The target was a DUF721 domain-containing protein from Spirochaetota.

Its sequence: MRDEGTEKILEKLLARLHCDDSNPYASLHRQWMDIVGVDLIAHVKLADVKGHTLVVEVDHPAWSNLVLMRKKQIIGRVRSAFPALDIKLLQLRVTG

The starting antibody Fv, with its heavy chain (HC) and light chain (LC) each numbered sequentially: VH: QVQLVQSGAEVKKPGASVKVSCKASGYTFTNHFIHWVRQAPGQGLEYMGWINPNGGGTNYAQKFQGRVTMTRDTSISTVYMEVRRLRSDDTAVYYCATIPASSGVWGQGTLVTVSS VL: DIVMTQSPSSLSASVGDRVTITCRASQNILISLHWYQHEPGKAPKLLIYAASKLQGGVTSRFSGSGSGTDFTLTISTLQPEDFATYYCLQTLNISLTFGGGTKVDIK

Co-folded model of the target and the binder:
Amino acid sequence: MRDEGTEKILEKLLARLHCDDSNPYASLHRQWMDIVGVDLIAHVKLADVKGHTLVVEVDHPAWSNLVLMRKKQIIGRVRSAFPALDIKLLQLRVTG
Amino acid sequence: QVQLVQSGAEVKKPGASVKVSCKASGYTFTNHFIHWVRQAPGQGLEYMGWINPNGGGTNYAQKFQGRVTMTRDTSISTVYMEVRRLRSDDTAVYYCATIPASSGVWGQGTLVTVSS
Amino acid sequence: DIVMTQSPSSLSASVGDRVTITCRASQNILISLHWYQHEPGKAPKLLIYAASKLQGGVTSRFSGSGSGTDFTLTISTLQPEDFATYYCLQTLNISLTFGGGTKVDIK
């Protein structure tokens, strides 16, 4: 097991590597609250971006319905905020 | 501490343009959208749109589409909001803000007066 | 755009009163509804987010309820410092919308 101090240093290095303006996936990850809103951020996470698809995880099936009802708005916000990603689809996973 | 500091009051004539600045400090500028909201005298809060400082993506409320332009300069952590073809009913206090919730910080407001 | 309709537009109440303000959305906005307090000469202040969650540093006299299209802000025991105008804000859509506001005057 890596100690907690080493894990923190690694997290900082990875965050720096993903803060580059030329890496829109890292920016989307950092700005996820501006995408899904404070109302969903605690239960709805960006798990991955695969091609033109957002992979979104929820921690309980109840949040799946809320995400699906907001799918169009989430995709639209990502398209306006990050046009270069050309996001078209949202795939949902439940991890809880 | 997170802070949004706006440029000073402006007086303009109808037909002119105004450009209000909003300088961010105390957080990573490219991590949050900046929203613009105005309040005309005797009126409620009116939403204008947002800019993503990371890359400059924008969304404008329908009423302002075509008259408002938002830009940013990441080297000085500043966003700009410009209203063109001003009318007297554009007289308002203009706010920039990080919306929503737990980090929601608002600028102090900028009074723009449009009069002949 | 989603239209947000607040009621009442203004009210007068005494210190100690329970005050209820409502906001209705033109379409289902789930829980993407937030409440702001706005005093003249100051920036708006967030009170309640996600329909019912109290913002840190805000007195528990404020509470919010509702989901879908009908939302309520309640001030359990009105205090002199609660003189202000209150706004709901929807954040479901890519373009946000404020309600028309409710001015609370204290007798």

Every structure here was computed, and every effect came from a prediction model's assessment of the interface, not from measurement.

## Step 1: HC A101S

We began in CDR-H3 with HC A101S, which was predicted to be harmless, leaving things much as they were. Alanine had only grazed target Val38, and serine only grazed target Met33. A hydrogen bond from HC His32 to target Asp34 also disappeared, at no evident net cost. The starting design remained the parent sequence.

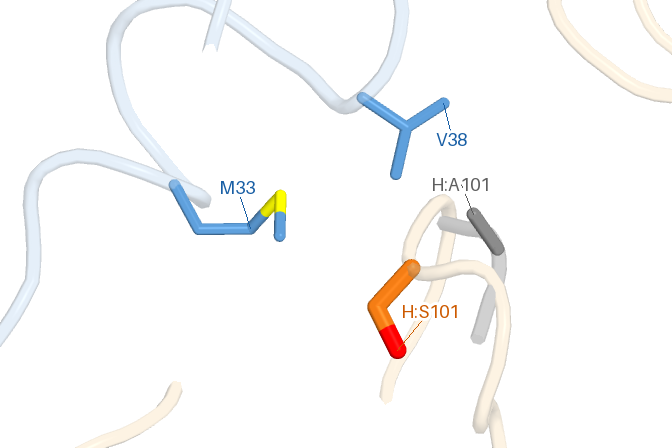
HC A101S is shown with the old side chain in gray, the new one in orange, and target Met33 and Val38 in blue. Here and below, any dashes link polar atoms that lie close in one sampled model; some don't hold up in repeat predictions, and the text doesn't count them.

## Step 2: LC I94R

Over in CDR-L3, LC I94R was predicted to be very harmful. Isoleucine had rested against target Arg77, whereas the arginine variant could not be placed with confidence. Repulsion between two positive charges was a plausible cause, though we had no reliable contacts to check it against.

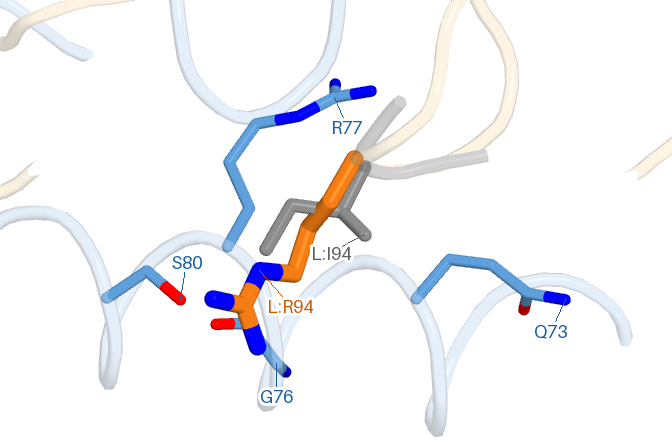
The LC I94R variant is laid onto the parent's pose, near target Gln73, Arg77 and Ser80.

## Step 3: LC I94D

At the same position, LC I94D was predicted to be very helpful, and it entered the parent sequence. Where isoleucine had simply leaned on target Arg77, aspartate formed a salt bridge with it and added a backbone hydrogen bond to target Gln73.

The heavy chain adjusted too. HC His32, Phe33 and Trp50 gained packing against target Asp34, Gln31 and Arg77, respectively, while HC Phe33, Trp50 and Asn52 gave up contacts with target Ala81. With opposite charges giving opposite outcomes, complementing Arg77 was the likeliest explanation.

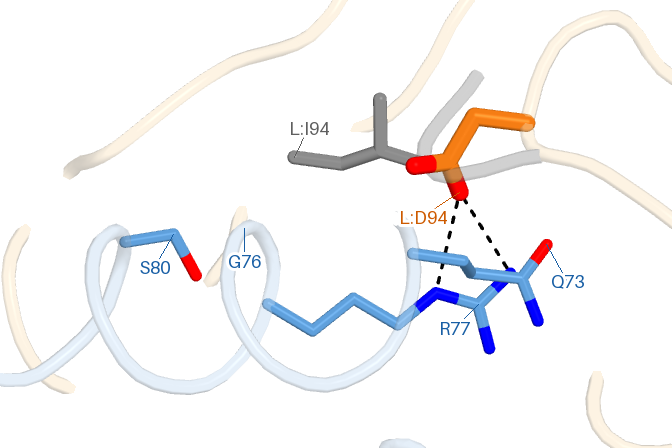
LC I94D is shown with target Gln73, Gly76, Arg77 and Ser80.

## Step 4: HC H32R

The CDR-H1 mutation HC H32R came out as neutral in the prediction and was not kept. Histidine had packed against target Asp34 and hydrogen-bonded to it; arginine preserved the packing and made a salt bridge. So a new charge pair was no guarantee of progress, perhaps because this one replaced an adequate polar contact.

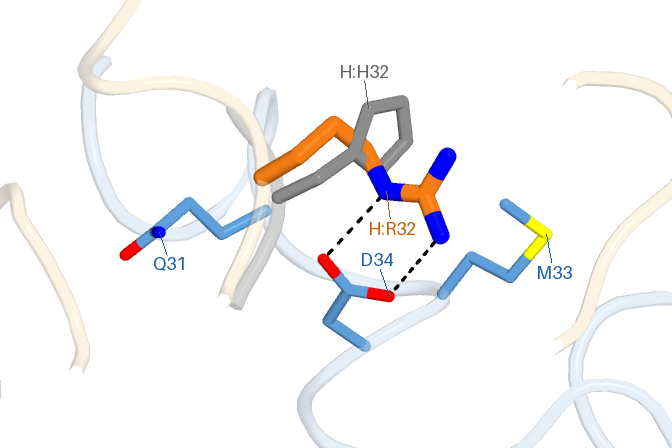
HC H32R appears beside target Gln31, Met33 and Asp34.

## Step 5: HC F33Y

Next door, HC F33Y was predicted to do severe harm. Phenylalanine had nestled against target Gln31, Asp34 and Arg77, with its backbone hydrogen-bonded to Asp34. With tyrosine, the model found no dependable arrangement of the complex. The only difference was a hydroxyl, which may have lacked room or a bonding partner.

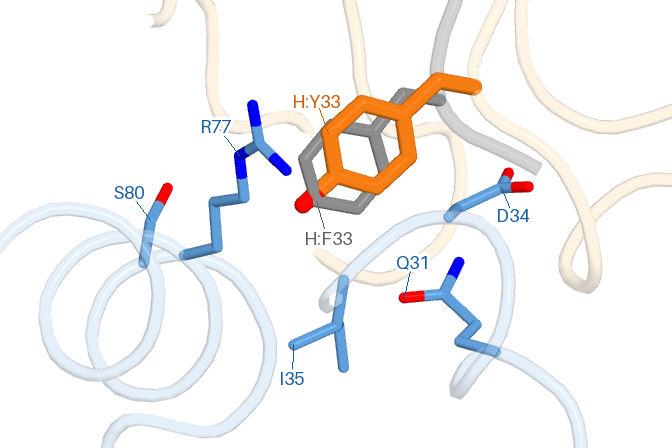
HC F33Y is drawn among target Gln31, Asp34, Ile35 and Arg77.

## Step 6: HC N54I

Moving to CDR-H2, we came to HC N54I, which was predicted to be helpful. Asparagine had hydrogen-bonded to target Gln31 and packed against Gln31 and Ala81. Isoleucine gave up that bond but kept the packing and extended it to target Ser27 and Phe82, while HC Asn52 gained packing against Ala81.

A nonpolar side chain probably suited the patch formed by that alanine and phenylalanine. This mutation joined LC I94D in the parent sequence.

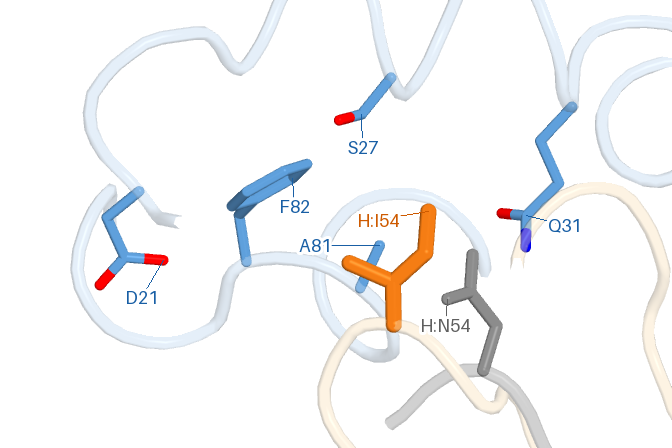
HC N54I is shown with target Ser27, Gln31, Ala81 and Phe82.

## Step 7: HC G55L

One residue along, the prediction for HC G55L was strongly harmful. Glycine had made a backbone-to-backbone hydrogen bond with target Ala81. Leucine instead lay against target Ser22, Pro24 and Phe82. HC Phe33 and Trp50 picked up some packing, but Trp50 lost target Arg77, and hydrogen bonds vanished from HC Thr30 to target Gln31 and from HC Asn52 to target Ser80. Making room for a side chain apparently disturbed the loop's fit.

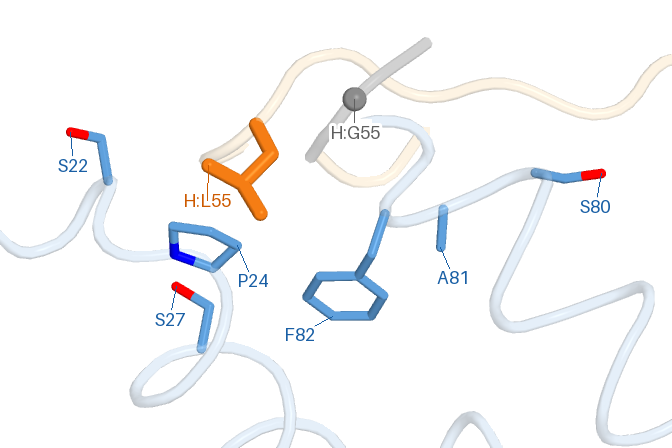
HC G55L appears with target Ser22, Pro24, Ala81 and Phe82.

## Step 8: HC G57V

Still in CDR-H2, HC G57V was predicted to be harmful. The glycine's main chain had bonded to that of target Ser80, and valine exchanged this for packing against target Pro83. Neighboring contacts shifted toward target Ala81, as HC Phe33 and Trp50 left target Arg77 and HC Asn52 lost its bond to Ser80. Added bulk seemed a poor substitute for close backbone pairing.

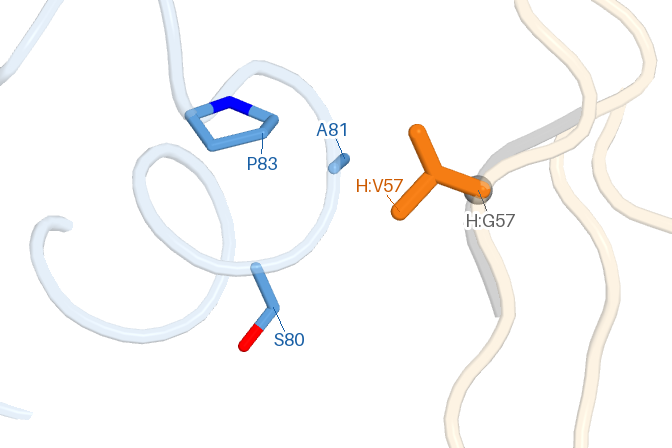
HC G57V is shown near target Ser80, Ala81 and Pro83, with the old binder laid onto the new pose.

## Step 9: HC S102D

Back in CDR-H3, HC S102D made no appreciable difference to the prediction. Serine had just brushed target Met33, and aspartate found no consistent partner, so there was probably little to lose or gain. The parent sequence stayed as it was.

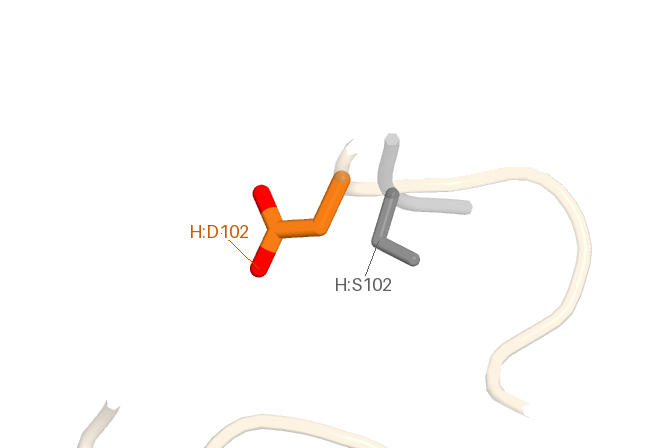
HC S102D is shown with no target residue close enough to draw.

## Step 10: HC N31E

HC N31E, in CDR-H1, was predicted to be harmless but no improvement, and was left behind. Asparagine had skimmed target Arg30, Gln31 and Asp34. Glutamate settled against Arg30, yet despite their opposite charges, no salt bridge appeared.

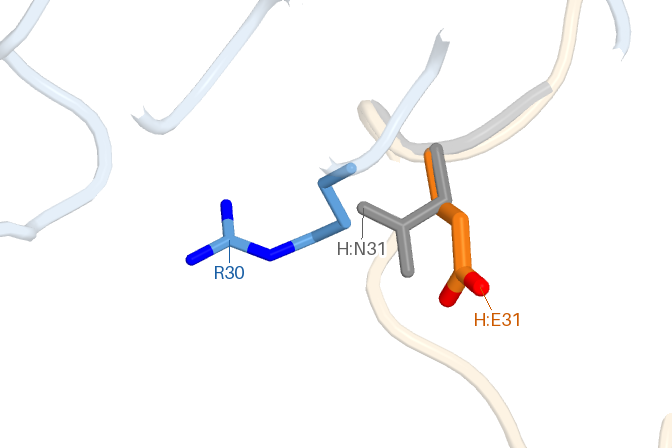
HC N31E is drawn beside target Arg30.

## Step 11: LC H34L

For LC H34L, in CDR-L1, the predicted effect was neutral. Histidine and leucine each made only glancing contact with target Val38, suggesting that this position was too peripheral for a greasier side chain to matter. Histidine stayed.

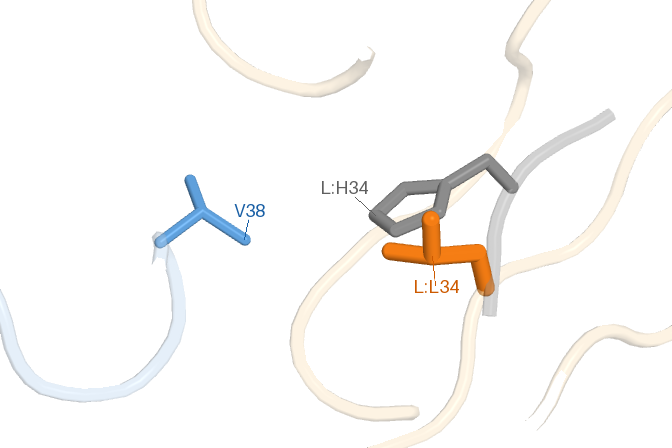
LC H34L appears next to target Val38.

## Step 12: HC P100G

With HC P100G in CDR-H3, the prediction was essentially unchanged. Proline had scarcely reached target Val38, and glycine had no lasting contact. Swapping a rigid residue for a flexible one can unsettle a loop, but here it looked harmless. The parent sequence kept its proline.

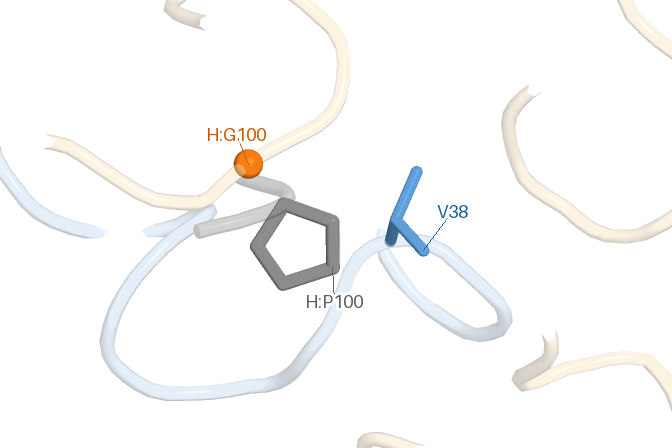
HC P100G is shown alongside target Val38.

## Step 13: HC G55E

We returned to CDR-H2 with HC G55E, predicted to be very harmful. Glutamate lay against target Pro24 and Phe82, and the glycine's backbone bond to target Ala81 was gone. Other HC residues gained contacts with Ala81, but HC Trp50 parted from target Arg77 and HC Asn52 from target Ser80. Both a nonpolar and a charged replacement had now fared badly, pointing to a need for glycine's small size or backbone freedom.

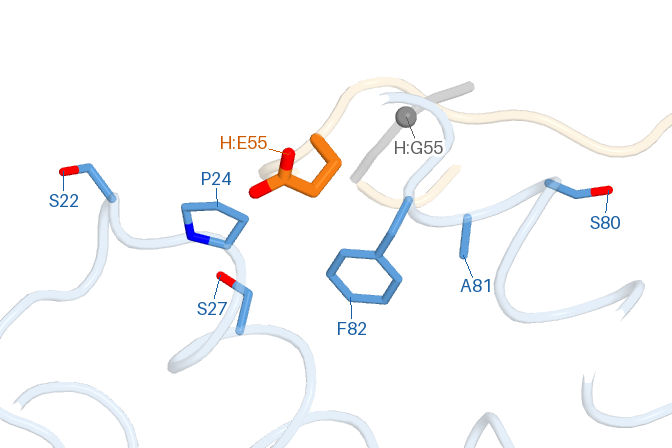
HC G55E is drawn with target Pro24, Ser80, Ala81 and Phe82.

## Step 14: HC A101L

HC A101L, in CDR-H3, was predicted to be neither helpful nor harmful, and was not retained. Alanine had lightly touched target Met33 and Val38, while leucine just reached target Asp34. Like serine before it, the larger residue found nothing substantial to hold.

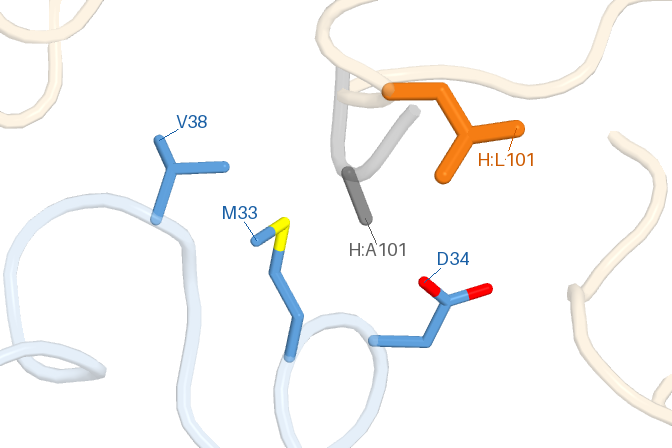
HC A101L appears near target Met33, Asp34 and Val38.

## Step 15: LC L92N

In CDR-L3, the model judged LC L92N highly harmful. Leucine's backbone had hydrogen-bonded to target Gln73; asparagine bonded to target Arg70 instead. Across the interface, HC Trp50 lost target Arg77 and HC Asn52 lost target Ser80, as contacts again moved toward target Ala81. The new bond may have come at the price of shifting how both chains sat.

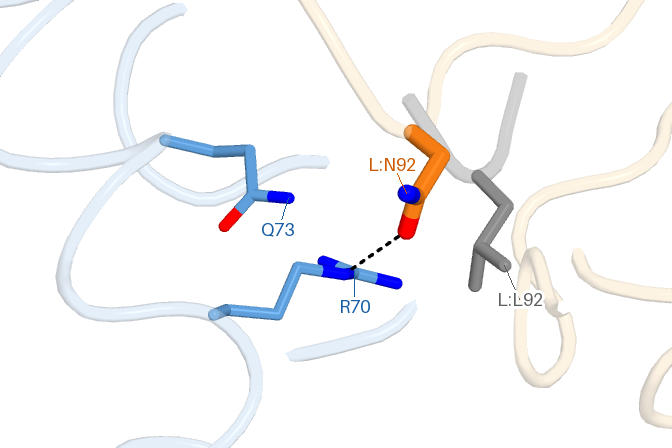
LC L92N is shown with target Arg70 and Gln73.

## Step 16: HC N52Y

HC N52Y, in CDR-H2, was predicted to be severely harmful. Asparagine had hydrogen-bonded to target Gln31 and Ser80 while packing against Ser80 and Ala81. Tyrosine rested on Gln31 and Ala81 but made neither bond. LC Leu92 gained packing against target Arg70, yet HC Ile54 came away from target Ser27, Gln31 and Ala81. The ring was probably too large to fit without displacing that neighbor.

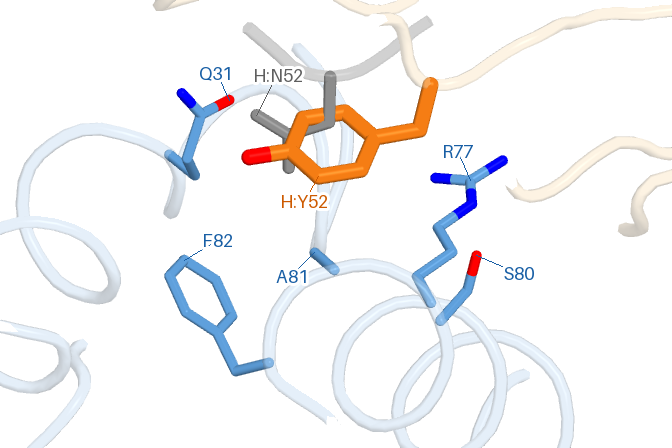
HC N52Y is drawn among target Gln31, Ser80, Ala81 and Phe82.

## What the target favored

So the best design carried LC I94D and HC N54I. Its interface was modelled with confidence and predicted to be far better than the starting one.

Its sequence: VH: QVQLVQSGAEVKKPGASVKVSCKASGYTFTNHFIHWVRQAPGQGLEYMGWINPIGGGTNYAQKFQGRVTMTRDTSISTVYMEVRRLRSDDTAVYYCATIPASSGVWGQGTLVTVSS VL: DIVMTQSPSSLSASVGDRVTITCRASQNILISLHWYQHEPGKAPKLLIYAASKLQGGVTSRFSGSGSGTDFTLTISTLQPEDFATYYCLQTLNDSLTFGGGTKVDIK

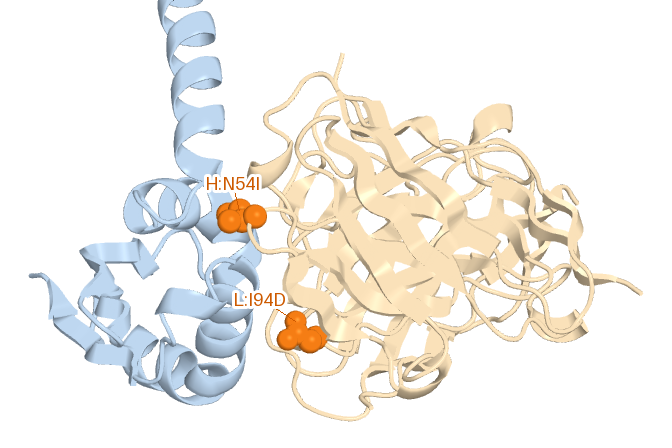
The whole final complex is shown with the target in pale blue, the binder in pale orange, and the side chains from LC I94D and HC N54I as orange spheres.

What should you take away? Around target Arg77, the predictions favored an aspartate at LC 94, together with aromatic packing from HC Phe33 and Trp50. Beside target Ala81 and Phe82, they favored a nonpolar isoleucine at HC 54. The rest of that loop did best with a compact, polar HC Asn52 bridging target Gln31 and Ser80, and glycines at HC 55 and 57 pairing with the target's backbone. Leucine at LC 92 preserved a backbone bond to target Gln73, and either histidine or arginine at HC 32 served target Asp34. LC Ile31 and Ser32 met target Asp39, and LC Tyr49 met target Val38, but these were never varied.

The predictions argued against a positive charge at LC 94, tyrosine at HC 33 or 52, asparagine at LC 92, and side chains on those glycines. Mutations at the fringe, including those in CDR-H3, changed little. What they favored was matching charge and nonpolar surface at the heart of the site while keeping the contacts with target Arg77 and Ser80 intact.